# Side-chain changes in a nanobody against an ArsR-type protein

The target is a protein containing an ArsR-type helix-turn-helix domain. The site is a largely helical surface with adjoining loops, mixing hydrophobic and charged residues.

Target sequence: MDQKAVMIQEISSFFKVLGDKTRLSLLFLLEEESRNVSELAQALGMEQSAVSHQLKVLKDAKIVKSNRQGKSNYYSLDDGHIFTLLKQVRDHIQEDA

Starting nanobody sequence: QVQLQESGGGLVQAGGSLRLSCAASGRTDSLIAMGWFRQAPGKEREFVTAINLDPDSANYADSVKGRFTISRDNAKNTAYLQMNSLKPEDTAVYYCAGRDLFVRRRGGEYDYWGQGTQVTVSS

A model of the two together, with the target as the first chain:
């Protein structure tokens, strides 16, 4: 498989991970500041186990990262590229409104 | 943009039940969660429960788990709070709240608030 075909496949998989309303909601909350599962669950009206599952999907895809602080893991966007991507998509959607 | 209207509050004896309703109207397309907060006199407003509108999932404060149930109807514009085994400590003004996907707020606060409905639990 050539390099272009592999890259297209990886980009497609990345956007499939992002193309979920719950995962996007989590990412928008994490843009503001790092948060633990309890805070995210309260903000979204979700069970903590459901939030943890979605965060694992995002972490496995290298979209978020975690940092342990005591007994709690705090999550944030993995790097500045993720933040920039989300901002650009949001700006684009709002310009068309 | 989104209006929330609570109903169903009242006076009830300890051990009793009440059901609160919250109707959402206006531009509800961007709502991702609806919930209930409460405020007793002289205290700070506290989280009670919330339900995510897609997928259906709910979060409860420890103090109400097993006694309160949040739900929504098939139309997705109304949330209900069933309150069972009520205690005098549950006495408060109950506020419906809504979380918007696109409104940016610090601290993860909910974006829309109703005017509140009084729940009084007598001992």
């Amino acid at each position: 498989m050539d390099q272009k075909a592999v890259m297209i496949q990886e980009i497609s998989s990345f956007f499939k991970v992002l193309g979920d309303k719950t995962r996007l909601s989590l990412l928008f909350l994490l843009e503001e500041e790092s948060r633990n599962v309890s805070e995210l669950a309260q903000a979204l009206g979700m069970e903590q186990s459901a939030v943890s599952h979605q965060l694992k999907v995002l972490k496995d895809a290298k979209i978020v990262k975690s940092n342990r602080q005591g007994k709690s893991n705090y999550y944030s966007l993995d790097d500045g590229h993720i933040f920039t991507l989300l901002k650009q998509v949001r700006d684009h959607i709002q310009e068309d409104a | 943009q989104v209006q929330l209207q609570e109903s169903g509050g009242g006076l009830v004896q300890a051990g009793g039940s009440l059901r609160l309703s919250c109707a959402a109207s206006g531009r509800t397309d961007s709502l991702i969660a609806m919930g209930w907060f409460r405020q007793a006199p002289g205290k700070e407003r506290e989280f009670v429960t919330a339900i995510n509108l897609d997928p259906d999932s709910a979060n409860y404060a420890d103090s109400v788990k097993g006694r309160f149930t949040i739900s929504r109807d098939n139309a997705k514009n109304t949330a209900y709070l069933q309150m069972n085994s009520l205690k005098p400590e549950d006495t408060a003004v109950y506020y419906c709240a809504g979380r918007d996907l696109f409104v940016r707020r610090r601290g993860g606060e909910y974006d829309y608030w109703g005017q509140g409905t009084q729940v009084t639990v007598s001992s």

All structures and binding outcomes here come from computation, not measurement. The 123-residue starting nanobody has no reliably modelled position on the target. Each step alters the best design so far; residues belong to the binder unless marked as the target's.

## 1. V103K

With V103K in CDR3, the binder is predicted to bind more loosely. Neither version is placed reliably, so contacts cannot explain the loss, and valine stays.

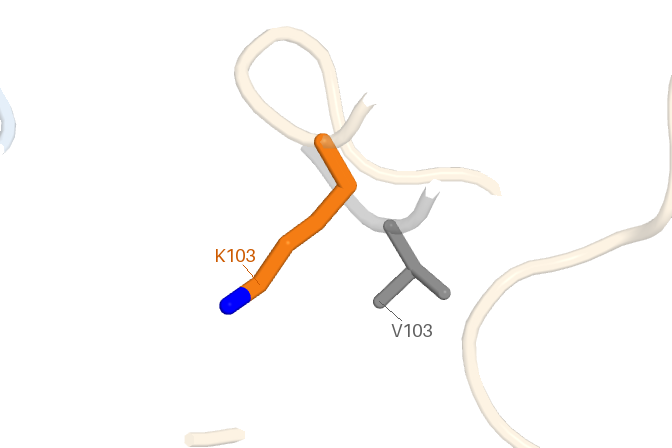
V103K, with no target residue near enough to draw; close-ups show old side chains in gray, new ones in orange and target residues in blue. Each close-up shows one of several predicted models, with close polar atoms joined by dashes; the text counts only contacts that most of the models share.

## 2. R99G and F102I

For the binder carrying R99G and F102I in CDR3, modelled association is disfavored. The discarded pair removes a charge and an aromatic ring, but the geometry is too uncertain to implicate either.

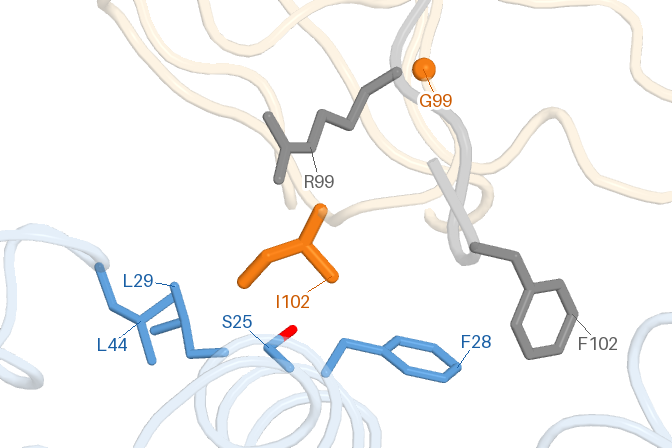
R99G and F102I near target S25, F28, L29 and L44, with the old binder overlaid on the new pose.

## 3. D54Y

Following D54Y in CDR2, expected binding is weaker. No dependable structure explains why a large aromatic fares worse than a small acid, and aspartate stays.

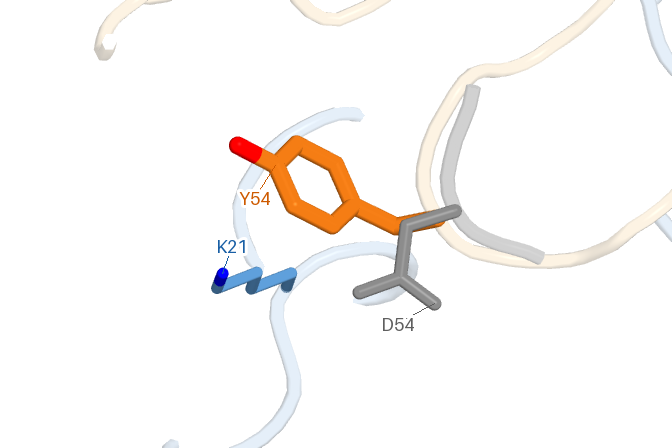
D54Y near target K21.

## 4. S57I

For S57I in CDR2, the computed verdict is unfavorable. Replacing a small polar side chain with a branched hydrophobic one leaves the placement unresolved, and serine stays.

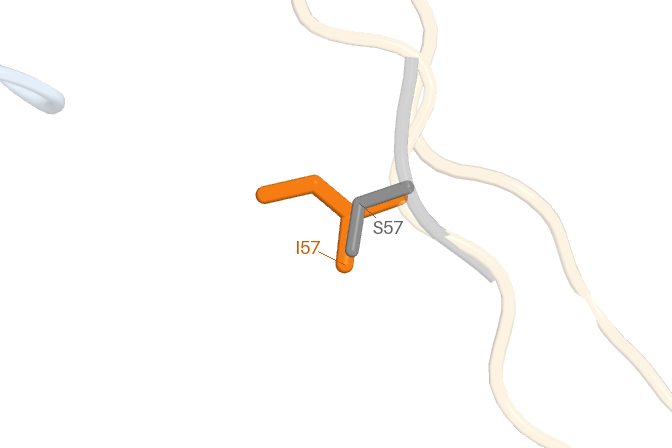
S57I, with the old binder overlaid on the new pose and no target residue nearby.

## 5. L101V and Y110W

L101V and Y110W in CDR3 lower the binder's predicted affinity. One side chain shrinks and the other grows, with no trustworthy contacts to interpret. Both changes are dropped.

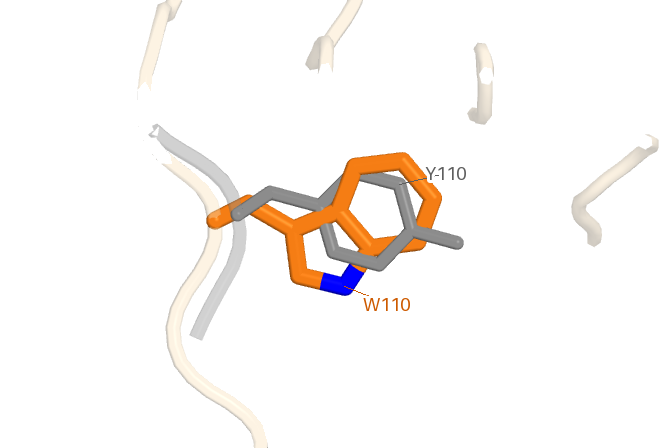
Y110W, with the old binder overlaid on the new pose and no target residue nearby.

## 6. R105P

R105P in CDR3 is predicted to bind more tightly than the best design so far, and is kept. The binder now takes a defined position, with proline against target F28 and L29. Its nonpolar ring plausibly suits this hydrophobic patch better than arginine, and may also stiffen the loop.

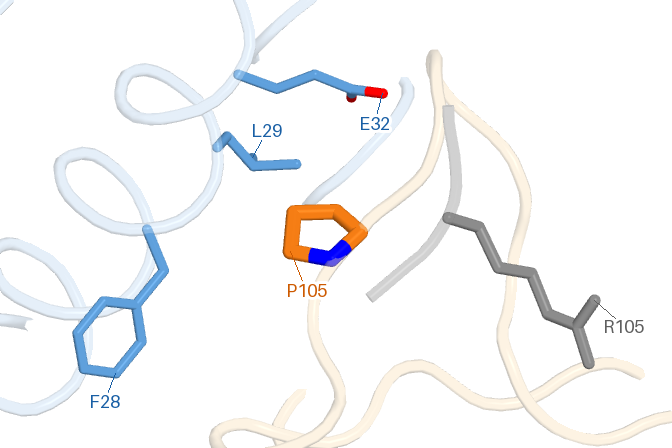
R105P near target F28, L29 and E32.

## 7. G108Q and E109A

Once G108Q and E109A enter CDR3, modelled binding is much tighter, and both are kept. G108 grazes target R35, whereas Q108 has no lasting partner. E109 has none either, but A109 rests on target A43.

Elsewhere, D54 gains a salt bridge to target K21, and N59 meets target Q42. S57 trades target M46 and E47 for a hydrogen bond to the target G45 backbone, while I32 leaves target K21. This wider adjustment may underlie the gain, which cannot be assigned to either change alone.

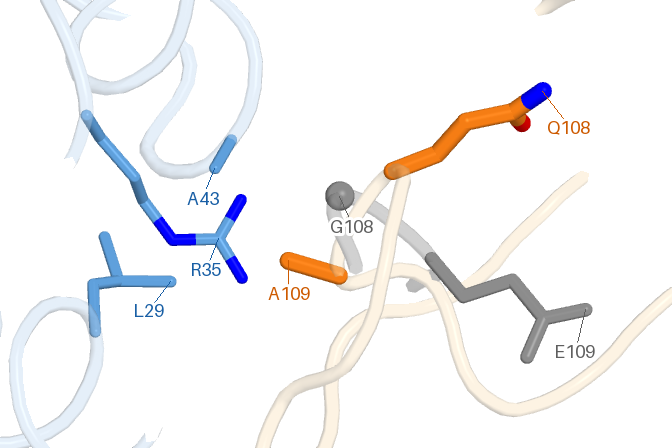
G108Q and E109A near target L29, R35 and A43.

## 8. N59G and R104H

For the binder carrying N59G in CDR2 and R104H in CDR3, predicted association is strongly disfavored. Beforehand, N59 lies against target Q42 and G45 and hydrogen-bonds to the target M46 backbone, while R104 forms a salt bridge with target E32. The variant cannot be placed reliably and is dropped; losing either polar anchor could be responsible.

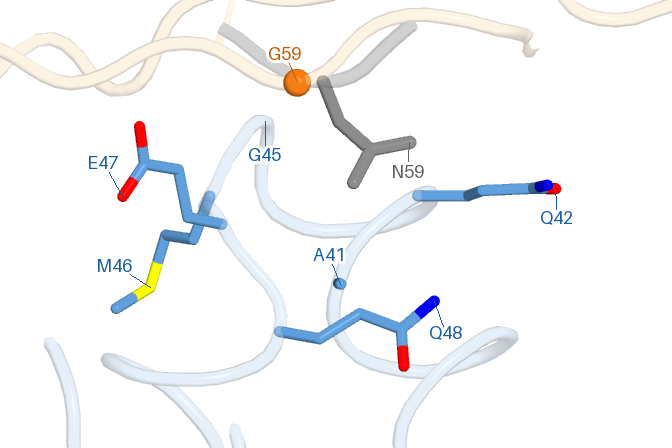
N59G near target Q42, G45, M46 and neighboring residues.

## 9. F102W

Following F102W in CDR3, expected binding is stronger, and the change is kept. Phenylalanine only brushes target Q94. Tryptophan lies against target F28, R90 and I93, and its backbone hydrogen-bonds to that arginine. The larger ring probably covers surface that phenylalanine misses.

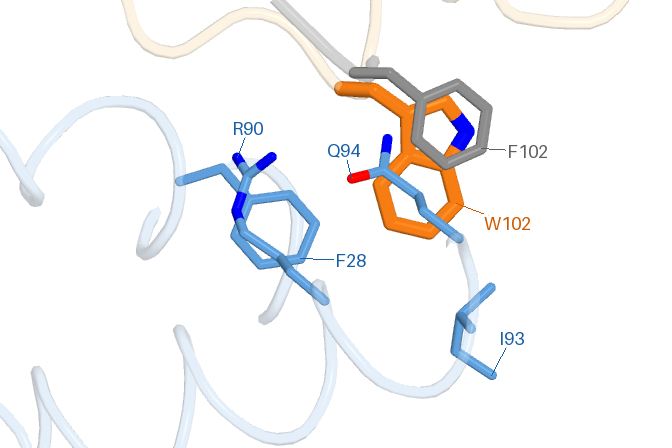
F102W near target F28, R90, I93 and Q94.

## 10. R104H

For R104H alone, the computed verdict is strongly unfavorable, so arginine stays. R104 forms salt bridges with target E31 and E32, despite the like charge of target R90 nearby. Histidine, shorter and mostly neutral, only touches and hydrogen-bonds to target E32.

The backbone hydrogen bonds from W102 to target R90 and from P105 to target R35 also disappear, and a new salt bridge from R99 to target E32 does not compensate. Position 104 appears to need both reach and positive charge.

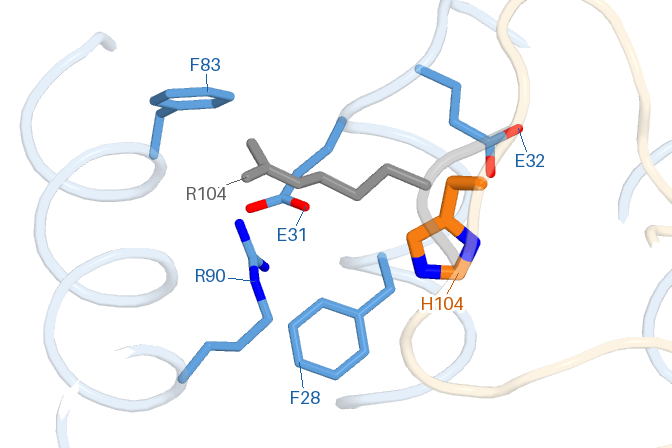
R104H near target F28, E31, E32, F83 and R90.

## 11. D54L and W102F

D54L and W102F render the binder far less potent in predicted binding, and both are dropped. Previously, D54 holds target K21 through a salt bridge and a backbone hydrogen bond, and W102 covers target F28, R90 and I93. The variant has no dependable placement. It differs from the well-placed design of step 7 only by D54L, which suggests that losing the acid matters.

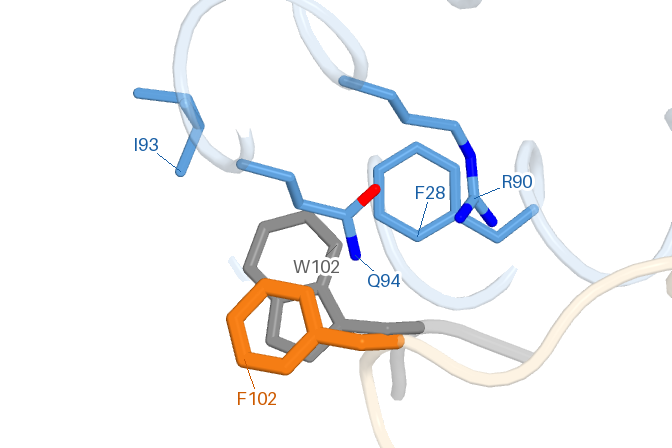
W102F near target F28, R90, I93 and Q94, with the variant overlaid on the earlier pose.

## 12. P55S and V103K

P55S in CDR2 with V103K in CDR3 is predicted to bind more tightly, and both are kept. Neither residue at position 55 engages the target steadily, and position 103 merely shifts a glancing contact from target R90 to target F28.

The benefit may be indirect. I32 gains contact with target K21 and L44, and D54 settles against target K21, although D54 and W102 lose backbone hydrogen bonds and L101 leaves target F28. V103K alone is unfavorable in step 1, so either P55S or the altered background may make the difference.

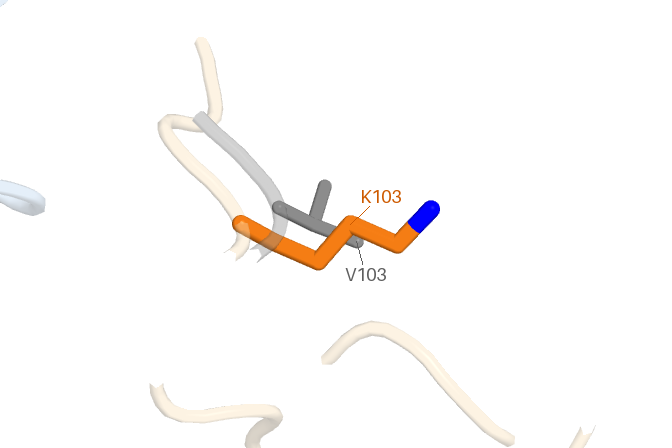
V103K, with no target residue near enough to draw.

## 13. R99Y

Once R99Y enters CDR3, modelled binding is much looser, and arginine stays. Both side chains touch target L29, so that contact does not explain the loss. L101 regains target F28, but I32 leaves target K21, and N52 loses target M46 and its backbone hydrogen bond with target G45. The rigid ring may disturb neighboring loops.

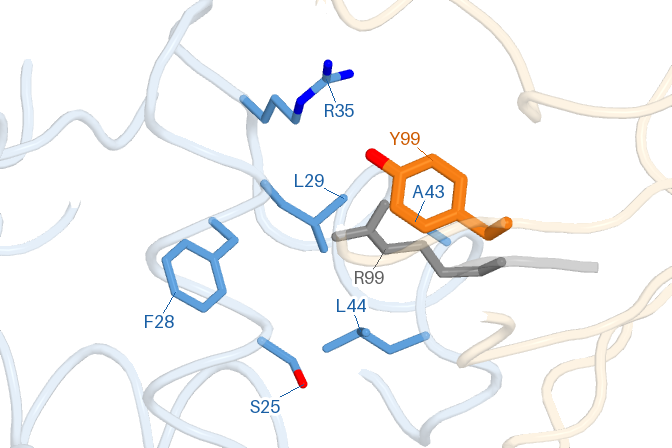
R99Y near target S25, F28, L29, R35, A43 and L44.

## 14. L101F

For the binder carrying L101F in CDR3, predicted association is favored, and the change is kept. Leucine reaches target K21 and S25; phenylalanine adds target L24 and F28, plausibly a good hydrophobic match for its ring. The same I32 and N52 contacts vanish as in step 13, so those losses alone are unlikely to explain that step's result.

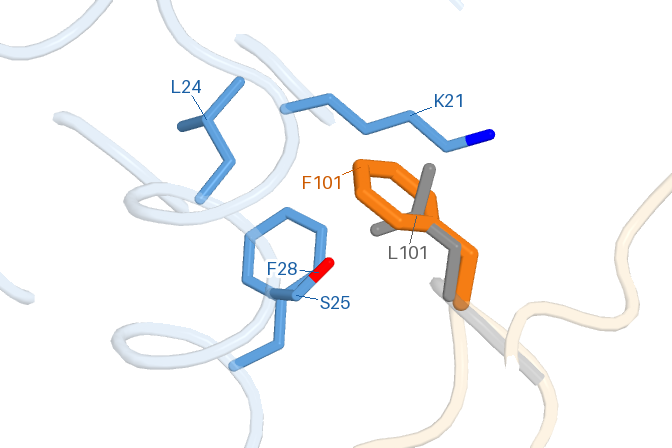
L101F near target K21, L24, S25 and F28.

## 15. R99V

Following R99V, expected binding is far weaker, and arginine again stays. Valine touches target A43 instead of target L29. F101 loses target K21, W102 trades target F28 for target I93, and N52 leaves target G45. Since both a large and a small uncharged replacement fare badly, arginine's charge or flexible length may help organize CDR3.

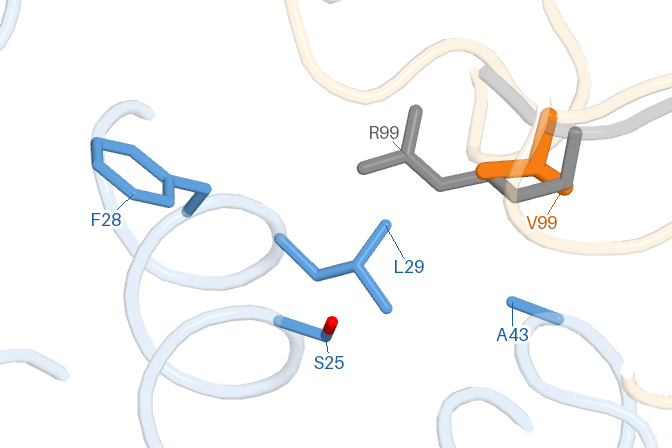
R99V near target S25, F28, L29 and A43.

## 16. A50H

For A50H in CDR2, the computed verdict is strongly unfavorable, and alanine stays. Its methyl group just reaches target Q42 and G45, whereas the histidine variant cannot be positioned reliably. There is probably too little room for a ring.

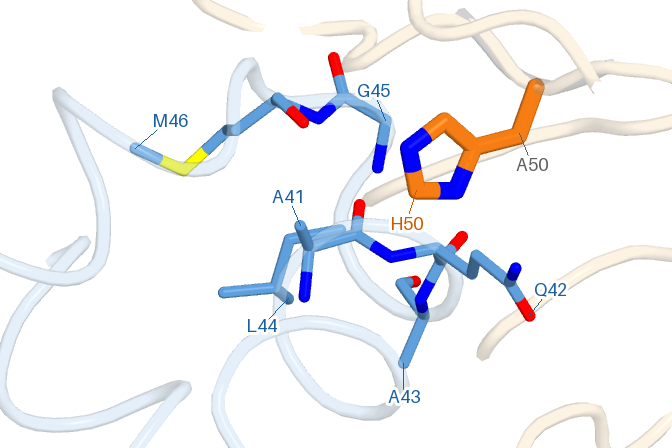
A50H near target A41 through M46, with the variant overlaid on the earlier pose.

## 17. I32L and K103V

I32L in CDR1 and K103V in CDR3 reduce predicted affinity, and neither is kept. Position 32 still rests on target L44, and position 103 still skims target F28. The contacts neither explain the loss nor single out one change.

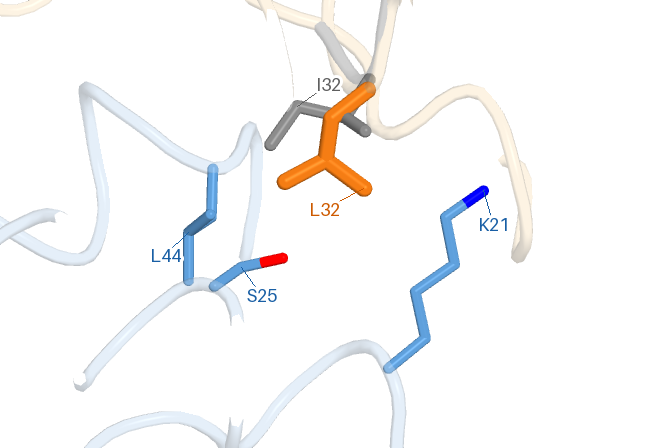
I32L near target K21, S25 and L44.

## 18. F101G

F101G is probably indistinguishable from the best design so far in predicted binding, so phenylalanine stays. Glycine gives up target K21, L24 and S25 and only grazes target F28. I32, D54 and W102 also lose contacts, while N52 regains its backbone hydrogen bond with target G45. That bond or added flexibility might compensate, but the contacts do not readily explain the tie.

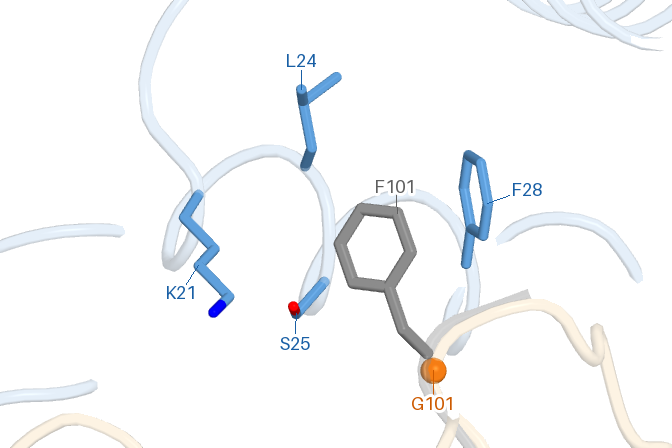
F101G near target K21, L24, S25 and F28.

## The resulting design and the target's preferences

The overall best is the design from step 14, carrying P55S, L101F, F102W, V103K, R105P, G108Q and E109A. Its interface is confidently modelled, and it is predicted to bind far better than the start.

Final sequence: QVQLQESGGGLVQAGGSLRLSCAASGRTDSLIAMGWFRQAPGKEREFVTAINLDSDSANYADSVKGRFTISRDNAKNTAYLQMNSLKPEDTAVYYCAGRDFWKRPRGQAYDYWGQGTQVTVSS

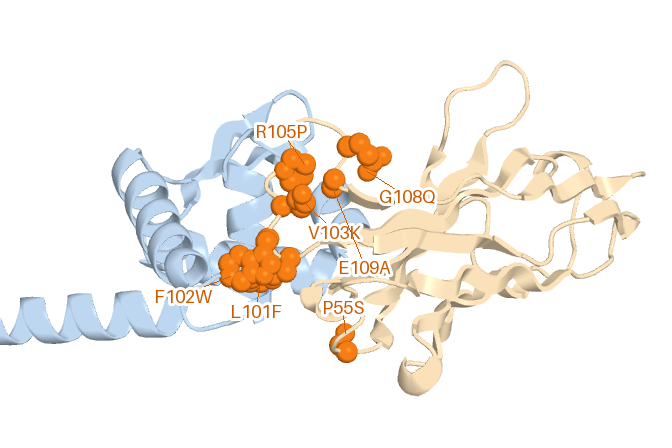
The final complex, with the target in pale blue, the binder in pale orange and changed side chains as orange spheres.

The predictions favor a CDR3 that covers the hydrophobic patch at target F28 and L29, using proline at 105 and tryptophan at 102. Phenylalanine at 101 improves on leucine, although glycine does about as well as phenylalanine. Around the patch, they favor complementary charges: arginine at 104 for target E31 and E32, and aspartate at 54 for target K21. Arginine is also preferred at 99, despite its modest direct contact.

N52, S57, N59 and Y110 supply hydrogen bonds to the target backbone from Q42 to M46, suggesting that their polar groups are worth keeping. Q108 with A109, and S55 with K103, are supported only as pairs. The predictions argue most strongly against histidine at 104, tyrosine or valine at 99, leucine at 54, and a bulky ring in place of alanine at 50.